# Editing a minibinder against anthranilate synthase

The target, anthranilate synthase from Thermoprotei: MADITVIIDNYDSFVYNIAQYVGELDSRPLVFRNDEVSIKALERIRPDRIIISPGPGTPLNPRDIGISKDVILHFKGKVPILGVCMGHQTIGVAFGARIRRARTIKHGKTSVIRIIKTSPIFSGIPSEIEGMRYHSLVIDNPPPELEVTAVSTDDDEIMAIQHVEHPIFGVQFHPESIGTPMGKKILKNFLNLY

The starting binder, 83 residues long: MKLRIDLRNLLKIAWYVFERDEEFKKRAEKARRLYEKIFNEDETYREVEARIEGDKLIIEYDGLEIELDKEDIEVLERKVSSQ

Modelled complex:
């Protein structure tokens, strides 16, 4: 049976860059927009992993995230989940974090990302890396279920989270961007999880 | 009854649902072929014959019977934008 990575597309202009990396990393990418598939259909597809894409808008508006929050909560403990940018913020919201405006608006700019806690997705990754950023919102006040695993060194924002119990990870920066040189390795680490 | 649904979306879902089950391999192949025929069309909404039996939505298209959950109607009828 083929290895399938479902990507929930929050209407992201570049979601197929994520899909291309998934394919290059020997998993079959299957992209559904956040309003074009149901939880029941996803259960029958039986994905091996789920990625929640970037997207415009805010994770606080149900219209902007469609099924994404429900997917995170339903598949918690069943398969690994990675959220990117707004997908990362949606993971935060799903577990009770707040969303606030970032101290510095980043639109097509890199930061040095400092990894501050051990995480399987950062295996073999230097403690400081460049990460491309496209966001005005960040996770604030993460609940006990989520730990912060990386921060930006220039504006001290949360750049990565993980669930303390389940293989659920979020990155605020864009691993699919050429501006994140270690990004494909991070995606590879995620895809190799069980 | 008749439903006006996004046939391209329906066939994509059906293809991958059937593909996970060896018993439905031939149905998966048919769904894939039908999906590929409609993939590049501009208008993908079609009127299809459907019925609801309990929690299941049963859609019949071109000799293919597709069983989905009733809640799939919402995603298949795709919202109409208003400005």

The site centres on target residues R28 to R46, where hydrophobic L30, F32 and I45 lie among charged side chains. Every structure and binding verdict here comes from computation, not experiment.

Edits are always to the binder, and the starting design is the first running best.

## Candidate 1

Q: Are Y16F and D72N harmful or helpful?

A: Harmful, the prediction suggests. In the running best, Y16 on the binder's first helix lies against target R28, L30 and I45 and hydrogen-bonds to R28, while binder D72 hydrogen-bonds to target S38. The edits remove a hydroxyl and a charge. The candidate cannot be placed reliably, so its new contacts are unknown.

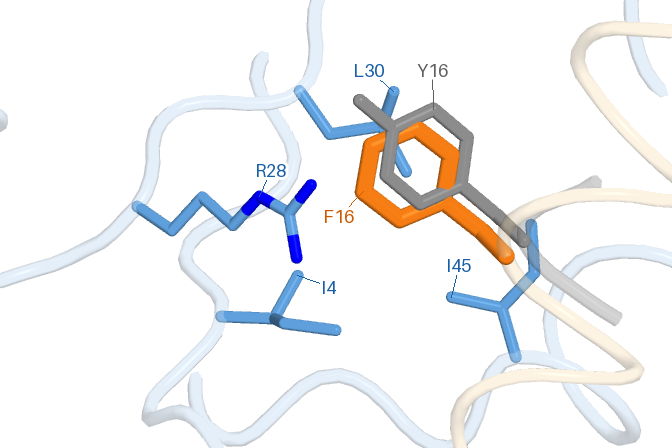
Y16F near target I4, R28, L30 and I45, with the old side chain gray, the new one orange and target residues blue. Each close-up shows one of several predicted models, with close polar atoms joined by dashes; the text counts only contacts that most of the models share.

## Candidate 2

Q: Are K12L and E19Y bad news for binding?

A: Yes, predicted binding suffers badly, and the binder's position becomes uncertain. Binder K12 touches target F32 and hydrogen-bonds to the target's V31 backbone, while binder E19 forms a salt bridge with target R28. Leucine's side chain cannot donate that bond, and tyrosine lacks the charge. Either loss could matter.

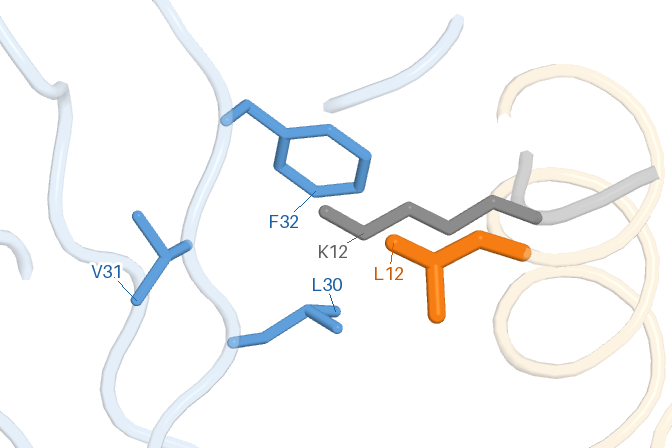
K12L beside target L30, V31 and F32.

## Candidate 3

Q: Do R20S and D72N impair binding?

A: Yes, severely, according to a prediction that yields no dependable placement. R20, on the binder's first helix, rests against target I4, I45 and R46 and hydrogen-bonds to the backbone of the last two. Serine probably cannot reach that far, though D72N may contribute.

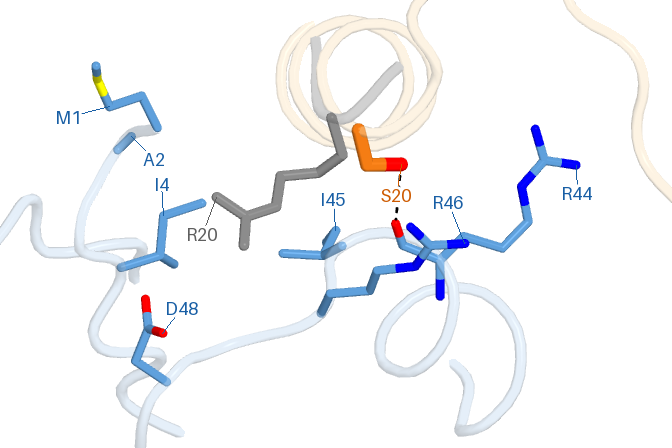
R20S with target M1, A2, I4, R44, I45, R46 and D48.

## Candidate 4

Q: What affinity change is expected for R20E with E67Y?

A: A large decrease, with no trustworthy pose. Binder R20 sits near positively charged target R46, so glutamate might seem suitable, but it cannot donate arginine's side-chain hydrogen bonds. Binder E67 bonds to target R44 through its backbone, which makes tyrosine's effect hard to judge.

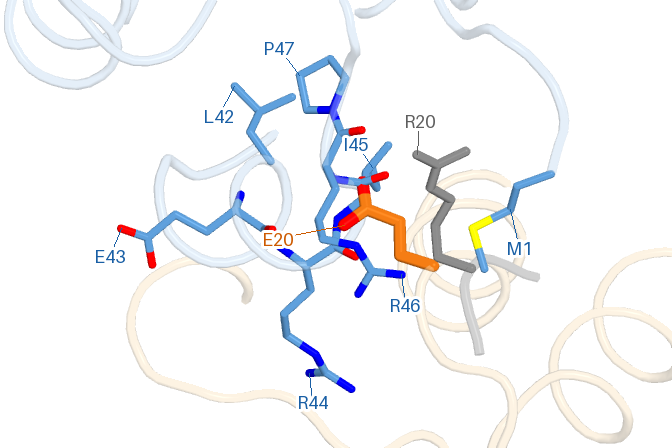
R20E laid onto the earlier design's pose, with target M1 and L42 through P47.

## Candidate 5

Q: Do Y16I and L68E help or harm?

A: Neither, apparently: predicted binding is about the same. Binder I16 gives up the hydrogen bond to target R28 but keeps tyrosine's neighbours and adds target I4. Binder position 68, which only grazed target R44, now forms a salt bridge with it.

Binder I13 and W15 gain contacts, while binder R20 and E67 lose backbone hydrogen bonds and N9 loses packing. The gains and losses may cancel. The starting design remains the running best.

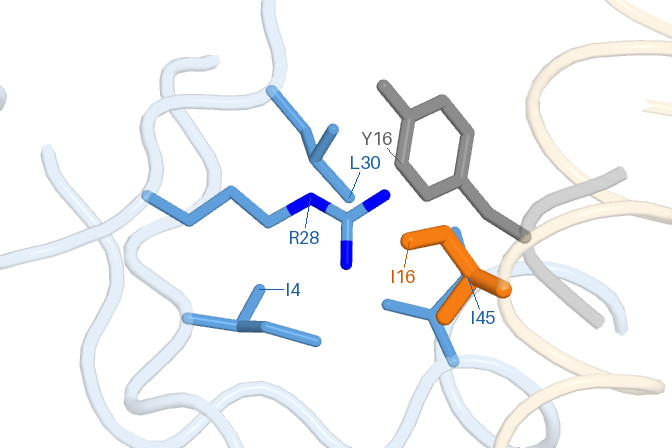
Y16I among target I4, R28, L30 and I45.

## Candidate 6

Q: Do N9D and K12R spell trouble for binding?

A: Yes, predicted binding drops sharply, and no reliable arrangement emerges. Binder N9 touches target E36 and hydrogen-bonds to its backbone. Aspartate removes the amide donor and puts a negative charge beside an acidic residue. This is the likelier cause, since arginine keeps lysine's charge and ability to donate hydrogen bonds.

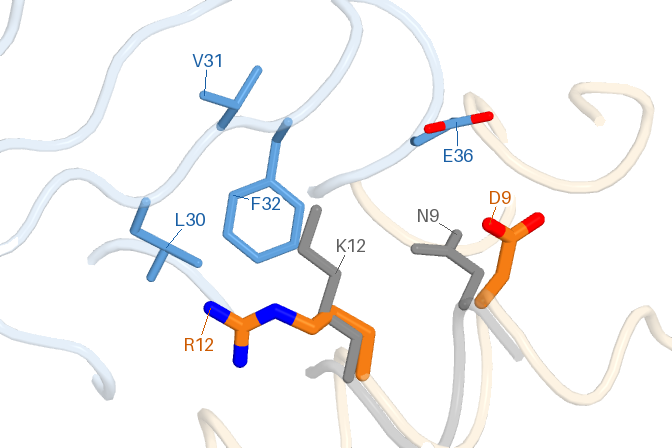
K12R and N9D laid onto the earlier design's pose, with target L30, V31, F32 and E36.

## Candidate 7

Q: Do K12L and W15K weaken binding?

A: Yes, greatly, in a prediction that leaves the pose unresolved. Leucine again removes the binder's donor to the target's V31 backbone. Binder W15 only brushes target R28, but lysine there could repel it. Two poor results with K12L cast suspicion on that edit without isolating it.

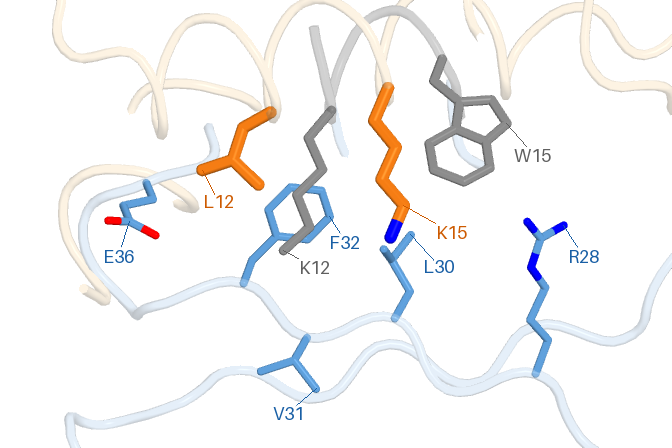
K12L and W15K laid onto the earlier design's pose, with target R28, L30, V31, F32 and E36.

## Candidate 8

Q: How is affinity expected to change with E19K and R78F?

A: It falls steeply, and the binder finds no convincing position. E19K replaces the salt-bridge partner of target R28 with a like charge. R78, in a binder loop, has no lasting contact with the target, so the charge reversal is the stronger suspect.

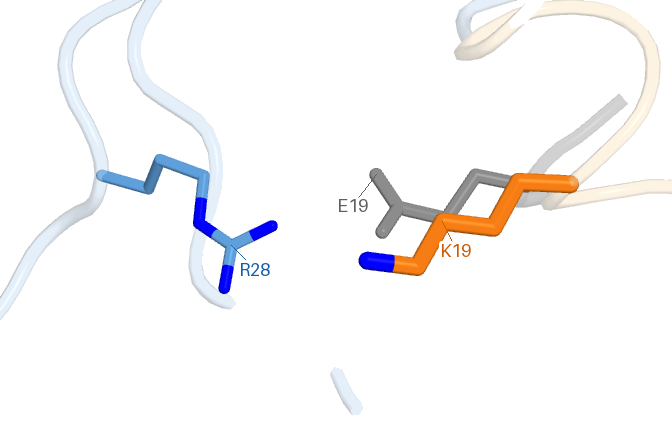
E19K beside target R28.

## Candidate 9

Q: Are E19Y and R20P helpful or harmful?

A: Very harmful, by prediction, and the new contacts cannot be read. The binder loses both the charge that pairs with target R28 and the arginine that reaches the target's I45 and R46 backbone. Proline may also distort the binder's helix.

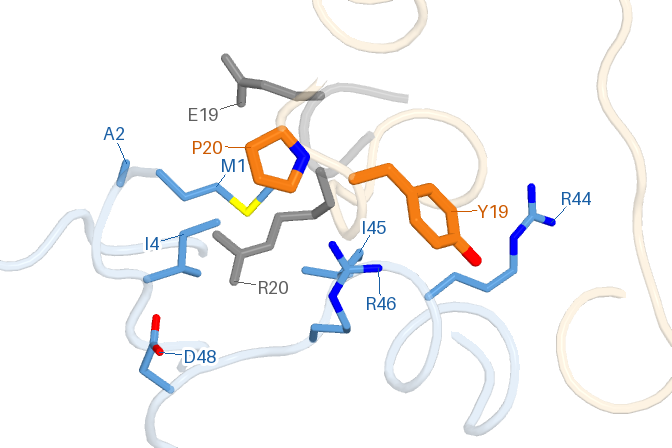
R20P and E19Y laid onto the earlier design's pose, with target M1, A2, I4, R44, I45, R46 and D48.

## Candidate 10

Q: Are R20M and V75W bad news for the interface?

A: Yes, predicted binding is far weaker, with no settled pose. Methionine offers length but none of binder R20's hydrogen-bonding head. V75, on the binder's third helix, fits against target D35, E36 and V37, where tryptophan may be too bulky.

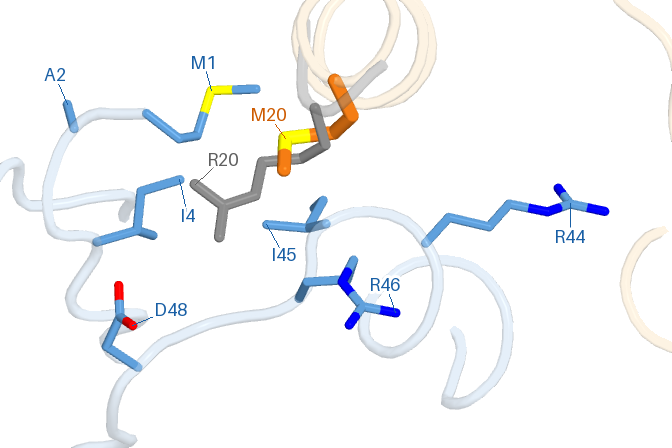
R20M with target M1, A2, I4, R44, I45, R46 and D48.

## Candidate 11

Q: Do K12R and D69Y impair binding?

A: No, they greatly improve predicted binding. Binder R12 keeps lysine's contacts with target V31 and F32. In a binder loop, D69 touches only target K40, whereas Y69 lies against both K40 and R44, plausibly because a broad ring suits those long side chains. Binder D6 also no longer sits close to the like charge of target E36.

Neither edit is tested alone, but arginine is evidently acceptable, which points further toward N9D in candidate 6. This becomes the running best.

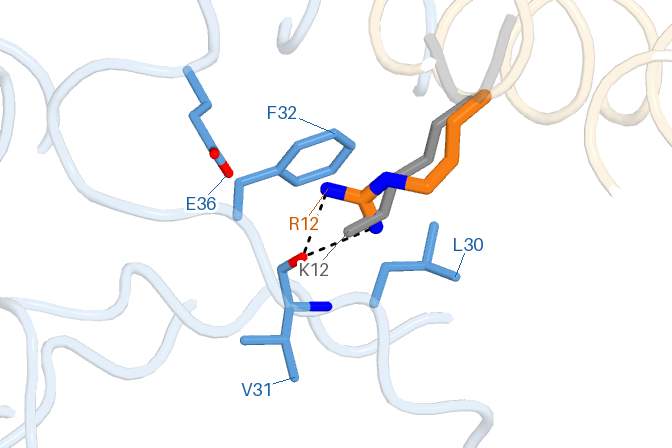
K12R with target L30, V31, F32 and E36.

## Candidate 12

Q: What is the expected affinity change for R20L with E71S?

A: A large drop, and the placement becomes unreliable. In the running best, binder R20 hydrogen-bonds to the backbone of target A2, I45 and R46, which leucine's side chain cannot do. Binder E71 touches target K40 and bonds to its backbone, and serine may be too short to follow.

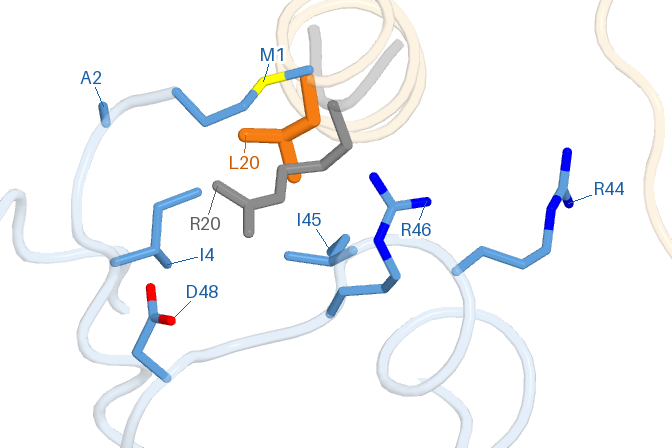
R20L laid onto the earlier design's pose, with target M1, A2, I4, R44, I45, R46 and D48.

## Candidate 13

Q: Do L10A and D42E harm or help?

A: They help, the prediction indicates. Neither position, one in the binder's first helix and one in a loop, holds a contact with the target before or after. Elsewhere, binder D21 gains a salt bridge with target R46, and binder Q83 meets target Y11. A subtle repositioning is possible, but the contacts do not show how the edits act. Both carry forward into the new running best.

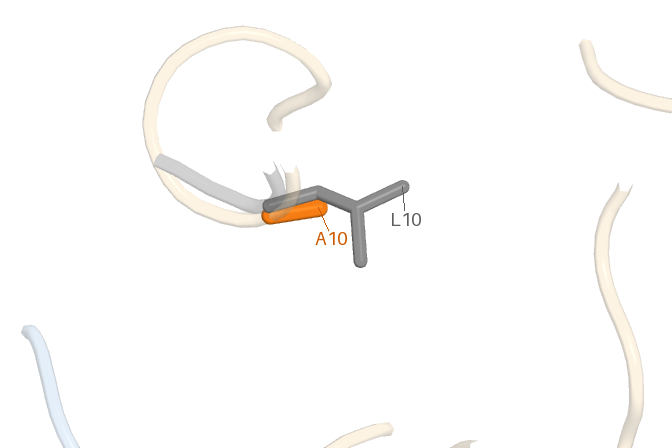
L10A, with no target residue close enough to be drawn.

## Candidate 14

Q: Do F39L and V75A mean trouble for binding?

A: Yes, predicted binding suffers. Binder V75 touches target E36, V37 and S38, while the smaller alanine reaches only V37. Binder position 39 stays out of contact, and binder Q83 parts from target Y11. Thinner packing at 75 is a plausible cause.

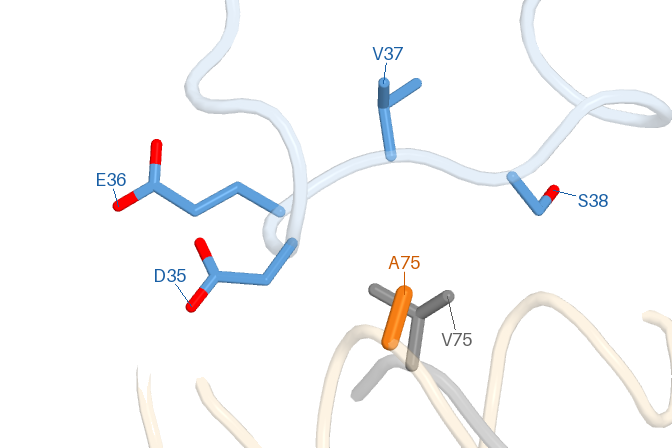
V75A facing target D35, E36, V37 and S38.

## Candidate 15

Q: Do R8K and E41Q impair binding?

A: No, predicted binding is left essentially intact. Neither binder position engages the target, before or after. Binder Q83 again loses target Y11, suggesting that this contact matters little. The running best is unchanged.

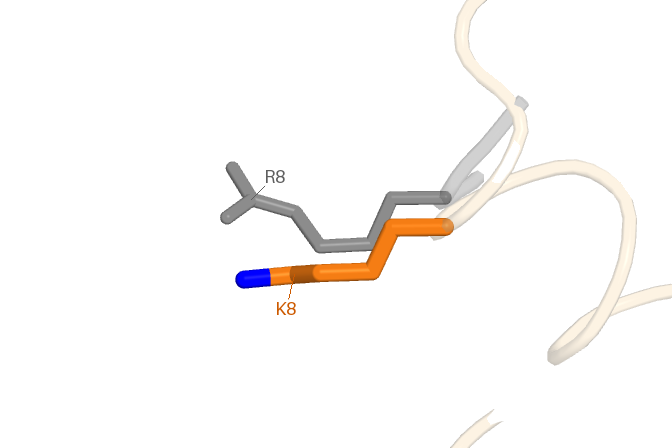
R8K, with no target residue near enough to be drawn.

## Candidate 16

Q: What affinity change is expected from D6S and V75A?

A: A decrease. Binder position 6 has no persistent contact either way. Binder A75 keeps target E36 and V37 but loses S38, and binder Q83 leaves target Y11. Both V75A candidates lose the S38 contact and fare worse, suggesting that valine's extra bulk is useful.

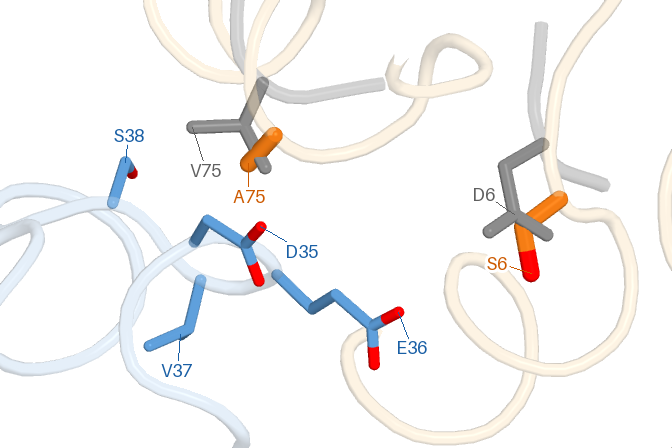
V75A and D6S with target D35, E36, V37 and S38.

## The resulting design

Candidate 13 is the best overall, carrying L10A, K12R, D42E and D69Y. It is predicted to bind far better than the start, and its interface is modelled with confidence.

Its sequence: MKLRIDLRNALRIAWYVFERDEEFKKRAEKARRLYEKIFNEEETYREVEARIEGDKLIIEYDGLEIELYKEDIEVLERKVSSQ

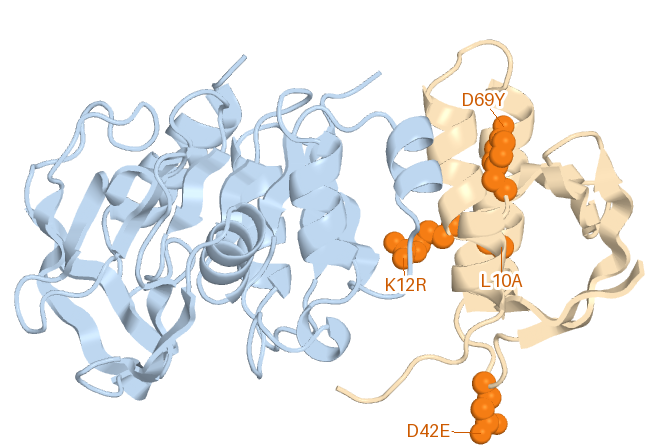
The whole final complex, with the target pale blue, the binder pale orange and side chains that differ from the start as orange spheres.

## What this target wants

Because the edits come in pairs, preferences at single positions are inferences. Along the binder's first helix, the predictions favor hydrogen-bond donors facing the target's backbone: N9 for target E36, arginine or lysine at 12 for V31, and R20 for I45 and R46. They also favor an acid at 19 for target R28 and a sizeable hydrophobic side chain at 16 against target L30 and I45.

Further along the binder, they favor Y69 against target K40 and R44, E71 beside K40, D72 bonding to S38 and R44, and valine at 75 against E36 through S38.

They argue against replacing binder R20, since every candidate that does so fares far worse. Also best avoided are aspartate at 9, leucine at 12, loss of the acid at 19 or 72, and alanine or tryptophan at 75.